# A nanobody against the cell division protein SepF

The target is SepF from Mycoplasmatota: MAKNKKAFDRVEFVLFNDDIDVLKTADKLLEGRPLIVNFEEFDKIEANKILTFLSGVIYALDGEIEQIQDKIFLFATKEDYKDGSLRKFVREHKE

The starting nanobody, numbered sequentially rather than by an antibody scheme: EVQLVESGGGLVQAGGSLRLSCVASGIRKNIILMAWYRQPPGNERDWVATIEMIDTEYADSVKGRFTVSRDNAKNTLYLQMNSLEPEDTATYYCWDDFRGIWGQGTLVTVSS

Here is the predicted structure of the unmutated complex.
């Protein structure tokens, strides 16, 4: 019935800005949604604060954070990394 | 149990280069909040450089000569040291800010 769905097909892309609710972003991770989060609109101090918070969330979920570009990060659980689709995407877009 | 193991220290002539490694064993982390410190003989431990998820910072005495980098897939932090001076002689330590743990250190000796 359902097709084999790769973890990458479930990824939500988020461009972080002042209108984005950090706690709602954390809720998406808690619900099992892998996220690619872009912090280009934030300075490094603000971005590192949010990253530190989300790192705690992903740590509690036994997950990993991968940096794709300078201010672009993938948040996913170890379960999501198993099919290789996320690591393939990171490898193909890493500078 | 997470442990930090530094390597790459040794004897090098002034003006030379050396690359230190710090391998974090344990749960794999792709983002490292880590730092390098050094302890010259008979002195206290001095901050050298910090690497955050987006930024790096360096002590003034090493700017332009030292570069921190990381390989998250290998859980490894690097310190590339160029244009070494005798005053860079020290035991170099890796520090994991998140866990509050130190490595055992690797000795760098820079001769005249």
């Amino acid at each position: 019935m359902a097709k084999n769905k790769k973890a990458f097909d479930r990824v939500e892309f988020v461009l972080f800005n002042d209108d984005i609710d950090v706690l709602k972003t954390a809720d998406k991770l808690l619900e099992g949604r892998p996220l690619i989060v872009n912090f280009e609109e934030f300075d490094k101090i603000e971005a590192n604060k949010i990253l530190t918070f989300l790192s705690g969330v992903i740590y509690a979920l036994d997950g990993e954070i991968e940096q794709i570009q300078d201010k672009i990060f993938l948040f996913a659980t170890k379960e999501d990394y198993k099919d290789g689709s996320l690591r393939k995407f990171v490898r193909e877009h890493k500078e | 149990e997470v442990q930090l193991v530094e390597s790459g220290g040794g004897l090098v002539q002034a003006g030379g280069s050396l690359r230190l490694s710090c391998v974090a064993s344990g749960i794999r982390k792709n983002i490292i909040l880590m730092a390098w410190y050094r302890q010259p003989p008979g002195n206290e431990r001095d901050w050298v450089a910090t690497i955050e998820m987006i930024d790096t910072e360096y002590a003034d005495s090493v700017k332009g000569r030292f570069t921190v980098s990381r390989d998250n897939a290998k859980n490894t932090l690097y310190l590339q040291m160029n244009s070494l001076e005798p005053e860079d002689t020290a035991t170099y330590y890796c520090w994991d800010d998140f866990r509050g743990i130190w490595g055992q250190g690797t000795l760098v000796t820079v001769s005249s």

Binding has not been measured; every structure and outcome here is a computational prediction.

## The CDR2 tip and CDR1

Predicted binding after I54F is worse than that of the parent sequence, the best design so far. In CDR2, Ile54 sits against the target's Ala47, Leu51, Lys71 and Phe73, and its backbone hydrogen-bonds to Asn48. The variant has no reliable pose, so it is only an inference that the ring is too bulky for this pocket. Ile54 stays.

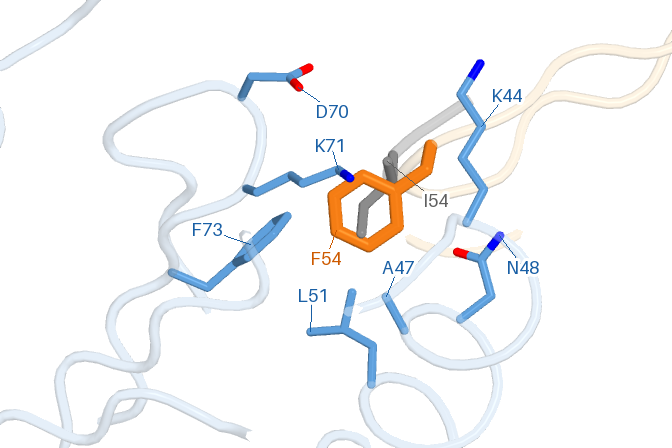
I54F near target Ala47, Leu51, Lys71 and Phe73, with the old side chain gray, the new one orange and the target's residues blue. Here and below, any dashes link polar atoms that lie close in one sampled model; some don't hold up in repeat predictions, and the text doesn't count them.

The CDR1 pair R28G and N30V is predicted to be harmful to binding, and is dropped. Arg28 has no stable partner at this stage, whereas Asn30 rests on target Ile65 and hydrogen-bonds to its backbone. A valine side chain cannot make that bond, but the variant cannot be placed with confidence, and either mutation could be responsible.

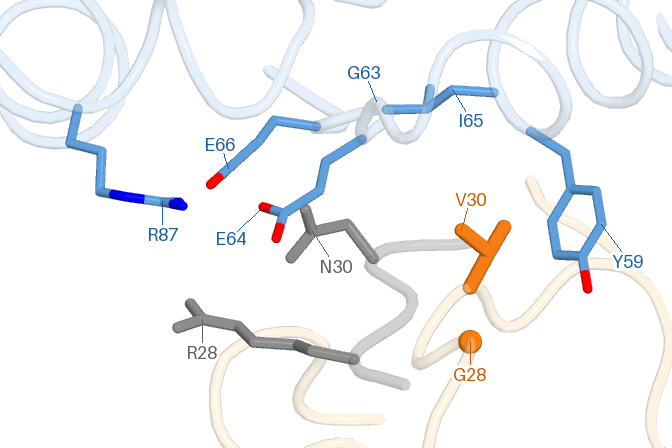
R28G and N30V, laid onto the earlier design's pose, near target Tyr59, Gly63, Glu64 and Ile65.

K29G is modelled as a strongly affinity-enhancing change and enters the parent sequence. Lys29 in CDR1 lies against target Tyr59; glycine only grazes Tyr59 and Gly63, while Phe98 in CDR3 gains contact with target Thr52. The binder's Arg28 now engages Tyr59 and Asp62. Removing a long side chain and freeing the backbone may let the loop settle more favorably.

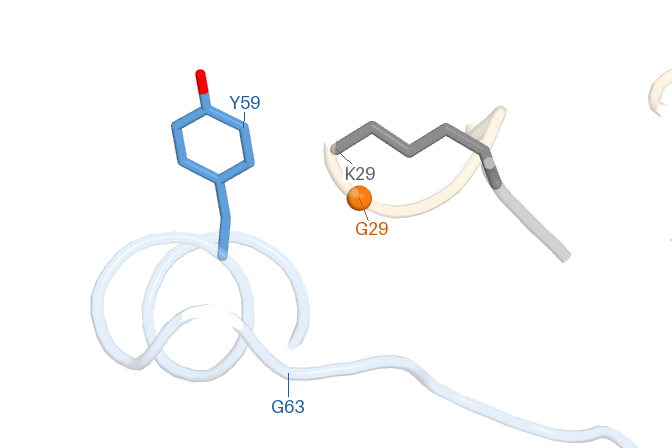
K29G near target Tyr59 and Gly63, with the old binder laid onto the new pose.

R28T with I54L is expected to impair binding severely, and neither is kept. Arg28 lies on target Tyr59, hydrogen-bonds to its side chain and backbone, and forms a salt bridge with Asp62. Threonine has neither the reach nor the charge to do the same. Leucine moves the branch point of the pocket residue Ile54, but with no dependable pose for the variant, the two effects cannot be separated.

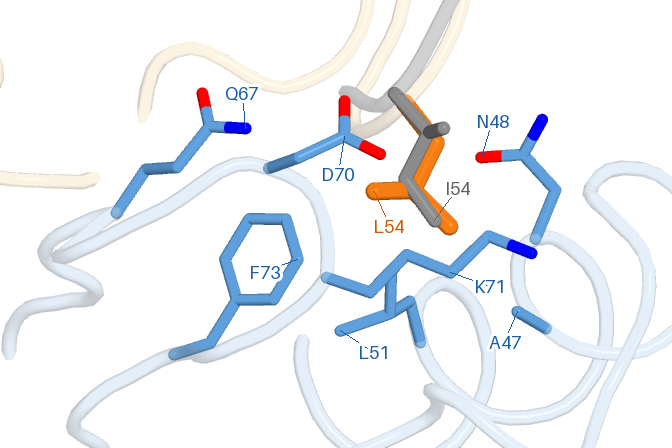
I54L near target Ala47, Asn48, Leu51 and Phe73.

## CDR3 and the hydrophobic patch under CDR2

The computed outcome of G100R is essentially no change, so Gly100 remains. Neither residue makes a lasting target contact from this CDR3 position, which probably explains why added size and charge matter so little. Elsewhere, the binder's Ile32 loses contact with target Ser55 at no evident cost.

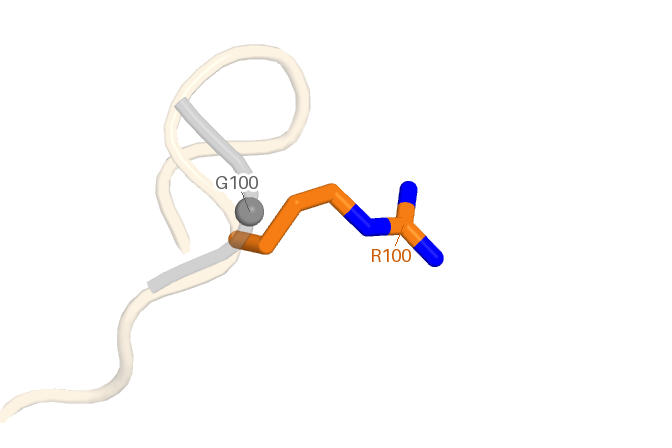
G100R, with no target residue close enough to be drawn.

Predicted binding after M53F and I54L is on par with that of the parent sequence, which is retained. Met53 touches target Leu51, Ile65 and Phe73, whereas Phe53 touches Leu51 and Ser55. Leu54 keeps Leu51, Phe73 and the backbone bond to Asn48 but gives up Lys44 and Ala47, and the binder's Asp55 loses its salt bridge to Lys44. A gain from one mutation may mask a loss from the other.

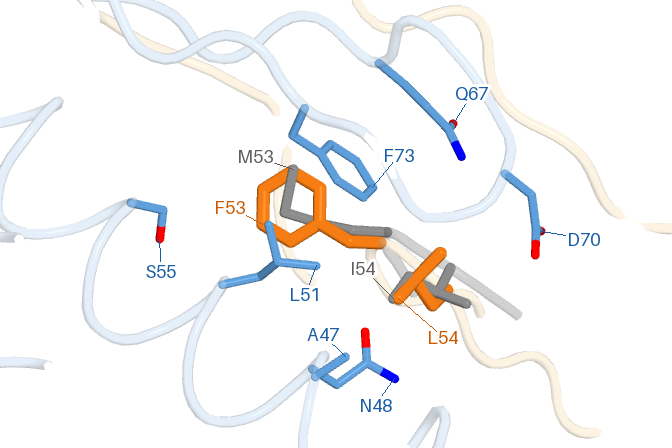
M53F and I54L near target Asn48, Leu51, Ser55 and Phe73.

## CDR1 and the target strand at Ile65

Combining N30G with M53F is predicted to be harmful, and the pair is set aside. Phe53 covers target Leu51, Ser55, Ile65 and Phe73 and adds a backbone hydrogen bond to Asn48. Gly30, however, loses both the packing and the hydrogen bond to Ile65, making it the likelier source of the decline.

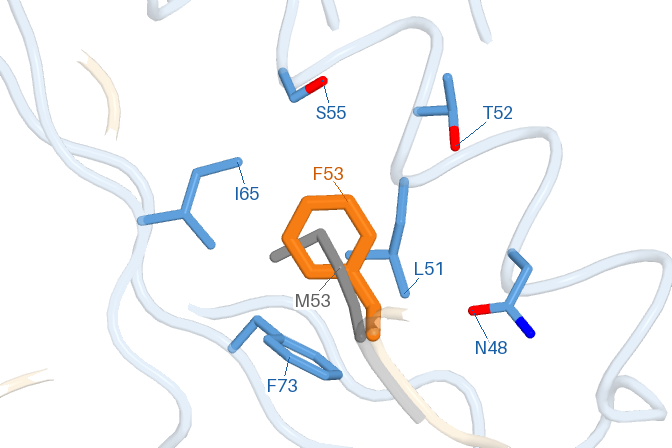
M53F near target Leu51, Ser55, Ile65 and Phe73.

N30I is modelled as an affinity-reducing change and is not adopted. Isoleucine still leans on target Ile65 but has no polar side chain to bond with its backbone. New contacts elsewhere, including a hydrogen bond from framework Arg70 to target Gln67, do not compensate. This strand appears to favor a polar partner over packing alone.

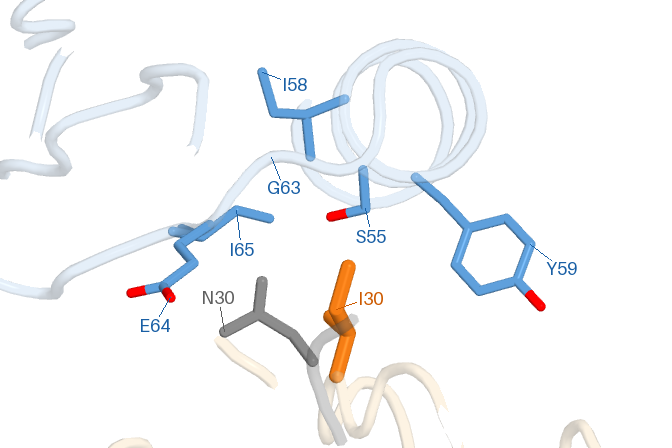
N30I near target Tyr59, Gly63, Glu64 and Ile65.

N30S is expected to make little difference to binding, and Asn30 stays. Serine gives up the packing against target Ile65 but preserves the hydrogen bond, while the binder's Met53 gains a backbone bond to target Gln67. Set beside the isoleucine variant, this suggests that the hydrogen bond matters more than bulk in this parent sequence.

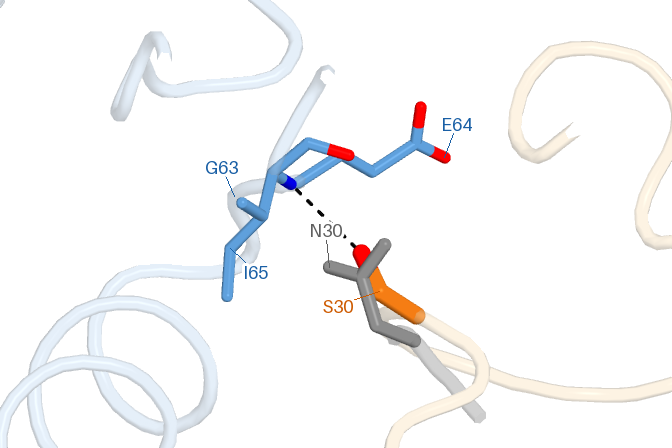
N30S near target Gly63, Glu64 and Ile65.

The computed outcome of N30Q with E52F is a loss, leaving the parent sequence unchanged. Gln30 keeps the bond to target Ile65 and also reaches Glu64. In CDR2, Phe52 trades glutamate's packing and hydrogen bond at target Asn48 for contact with Thr52. The binder's Met53 comes away from Ile65 and Phe73, and its Ile32 from Ser55, so the new ring may disturb neighboring packing, though its effect is not isolated.

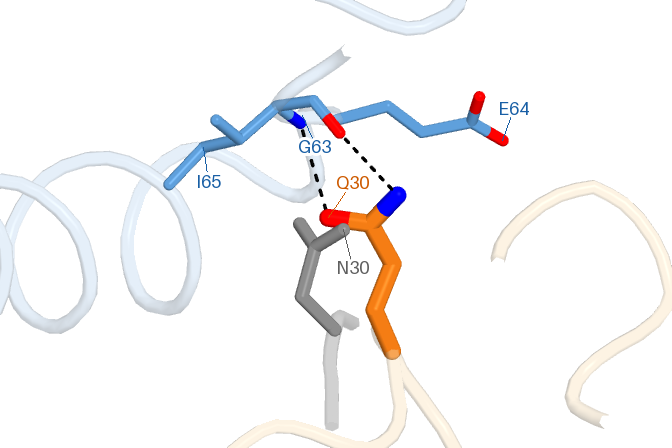
N30Q near target Gly63, Glu64 and Ile65.

## The target helix from Lys44 to Tyr59

Predicted binding after I32N and M53F is better than that of the parent sequence, and both are carried forward. Asn32 in CDR1 relinquishes target Ser55, and Phe53 takes it over while keeping methionine's partners Leu51, Ile65 and Phe73. Its backbone also bonds to Asn48 and Gln67, although the binder's Asn30 no longer rests on Ile65. The ring plausibly spans the helix and strands more fully, but the gain belongs to the pair.

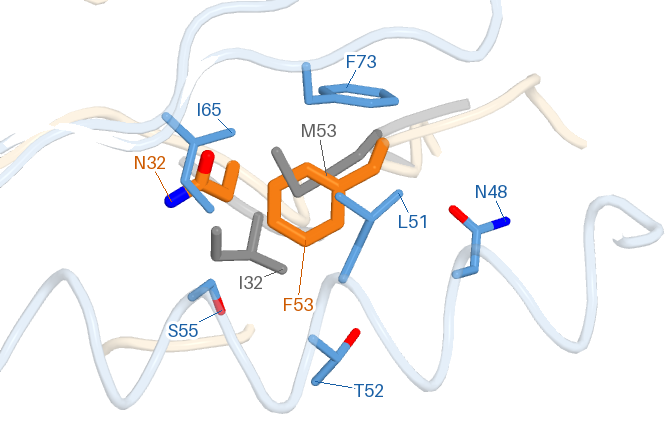
I32N and M53F near target Leu51, Ser55, Ile65 and Phe73.

R28T alone is predicted to be very harmful, so Arg28 is retained. The salt bridge to target Asp62 disappears, along with the packing and backbone hydrogen bond at Tyr59, and the binder's Asn30 leaves target Glu64. A bond from the Thr28 backbone to target Lys78 and a contact between binder Phe98 and target Gly56 are poor substitutes. Arginine's length and positive charge seem to anchor this end of the interface.

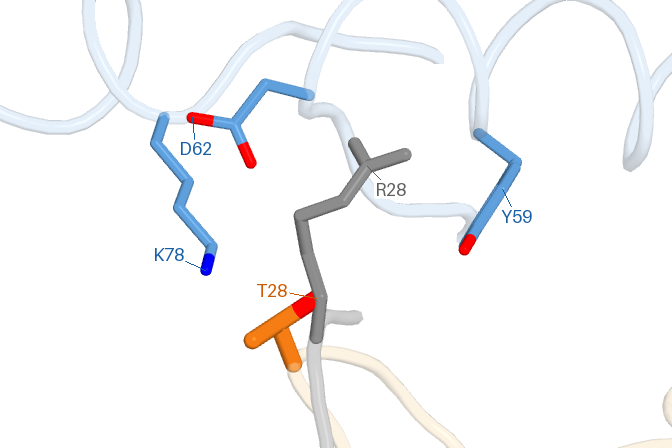
R28T near target Tyr59, Asp62 and Lys78.

I54L with F98Y is modelled as a strongly affinity-reducing change and is discarded. Leu54 keeps most of the pocket but loses target Lys44, and the binder's Phe53 loses its backbone bond to Gln67. In CDR3, Tyr98 only brushes target Thr52, against which phenylalanine sits closely. Altered branching and an added hydroxyl may both loosen the fit, but these modest shifts do not fully explain so large a loss.

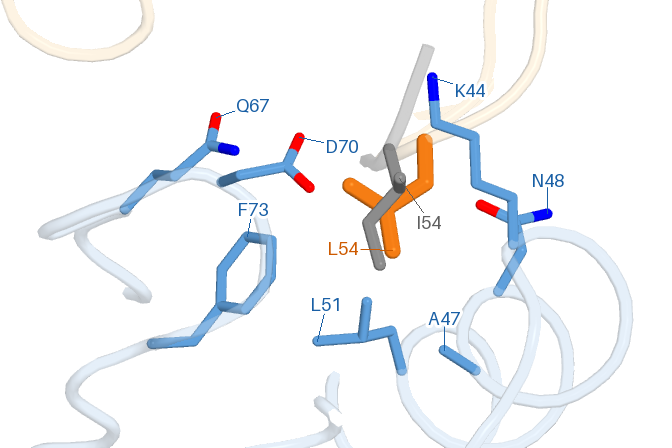
I54L near target Lys44, Ala47, Leu51 and Phe73.

L33M with R99D is expected to impair binding greatly, and both are left behind. Leu33 in CDR1 and Arg99 in CDR3 only skim target Thr52 and Tyr59, respectively, and their replacements make no stable contact. The binder's Arg28 also loses its salt bridge to Asp62 and its bond to the Tyr59 backbone. The damage may therefore be indirect, perhaps through the charge reversal near Tyr59.

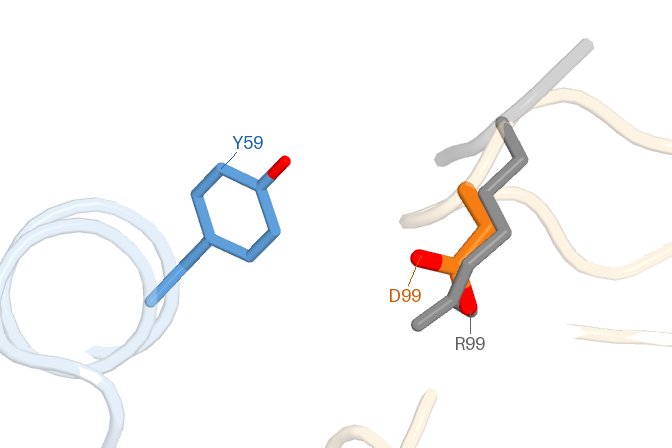
R99D near target Tyr59.

The computed outcome of E52T with F53Y is a large loss, and the parent sequence stands. Thr52 still hydrogen-bonds to target Asn48 but no longer packs against it. Tyr53 keeps the ring's contacts and adds a hydrogen bond to target Ser55, while losing the backbone bond to Gln67; the binder's Asn30 also leaves target Glu64. Burying a hydroxyl in a largely hydrophobic patch may cost more than its bond returns, though threonine could also contribute.

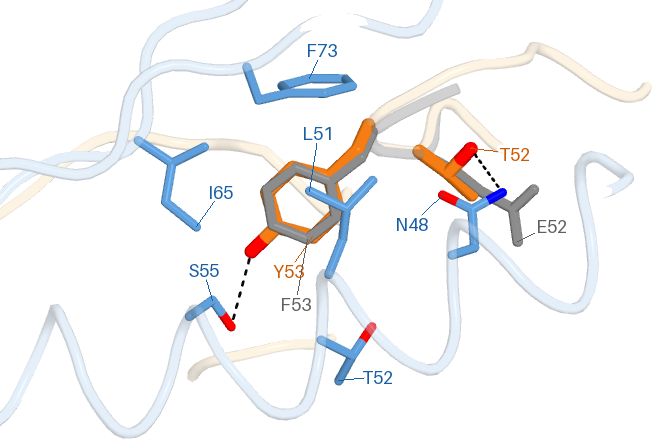
E52T and F53Y near target Asn48, Leu51, Ser55 and Phe73.

Predicted binding after L33I and E52L is better than that of the parent sequence, and both are adopted. Ile33, like leucine, makes only glancing contact with target Thr52. Leu52 lies against target Asn48 without glutamate's hydrogen bond. Leucine may avoid the cost of stripping water from a charged group, but the contacts alone neither explain the gain nor assign it to one mutation.

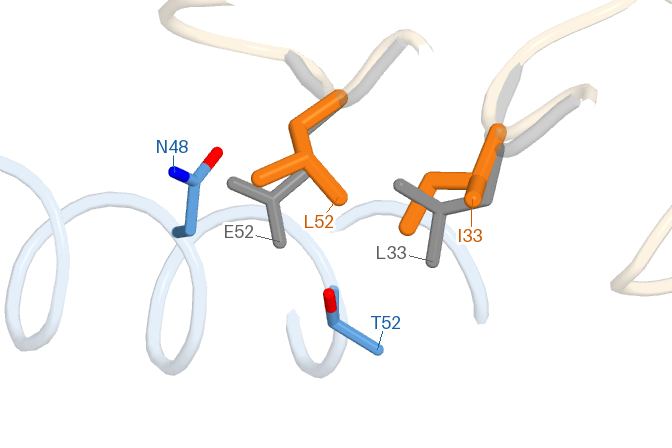
L33I and E52L near target Asn48 and Thr52.

N30A with D55E is predicted to be very harmful, and neither is kept. In this parent sequence Asn30 rests on target Glu64, a contact alanine loses. Glu55 in CDR2 preserves aspartate's packing and salt bridge with target Lys44. The visible loss is thus at position 30, although the longer acid could carry a cost that the contacts do not reveal.

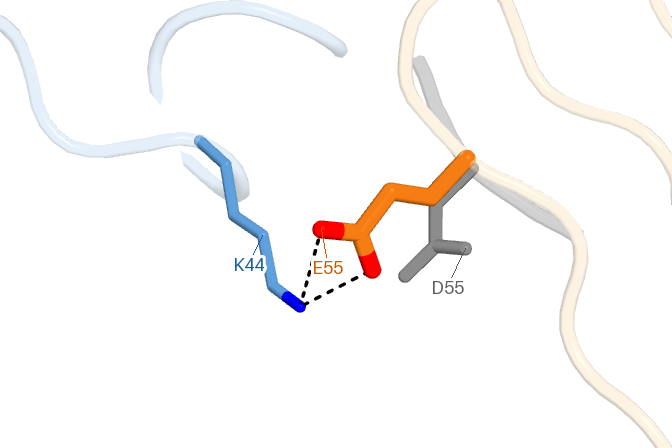
D55E near target Lys44.

## The interface as a whole

The best design carries K29G, I32N, L33I, E52L and M53F. It is predicted to bind far better than the starting nanobody, and its interface is modelled with confidence.

Its sequence: EVQLVESGGGLVQAGGSLRLSCVASGIRGNINIMAWYRQPPGNERDWVATILFIDTEYADSVKGRFTVSRDNAKNTLYLQMNSLEPEDTATYYCWDDFRGIWGQGTLVTVSS

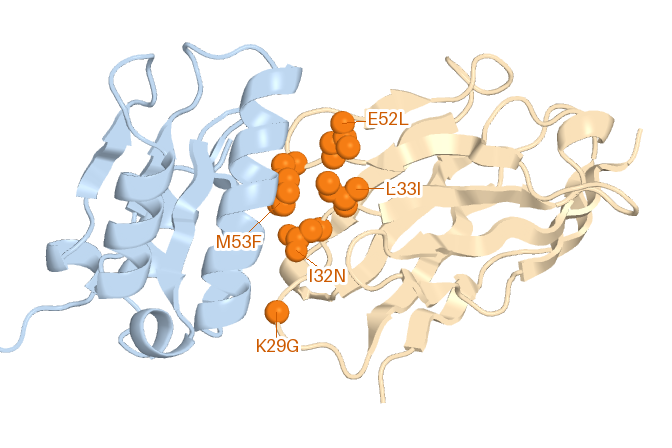
The final complex, with the target pale blue, the binder pale orange and the side chains that differ from the start as orange spheres.

The predictions favor a hydrophobic CDR2 over the target's Leu51, Ile65 and Phe73, with phenylalanine at binder position 53 and isoleucine at 54, both bonding through their backbones to target Asn48. Leucine suits position 52, at least alongside Ile33, and the binder's Phe98 covers target Thr52. Salt bridges flank this core, from binder Asp55 to target Lys44 and from binder Arg28 to target Asp62.

In CDR1, single mutations give the clearest support to a long, positive side chain at 28 and glycine at 29. Position 30 favors a small polar residue facing the target strand at Glu64 and Ile65: asparagine, or serine in the one background tested.

The predictions argue against threonine at 28, isoleucine at 30 and phenylalanine at 54. Paired mutations give less direct warnings against glycine or alanine at 30, an aromatic ring at 52, tyrosine at 53 or 98, leucine at 54 and an acid at 99. Even conservative substitutions deserve caution at this interface, where exact shape appears to matter as much as chemical class.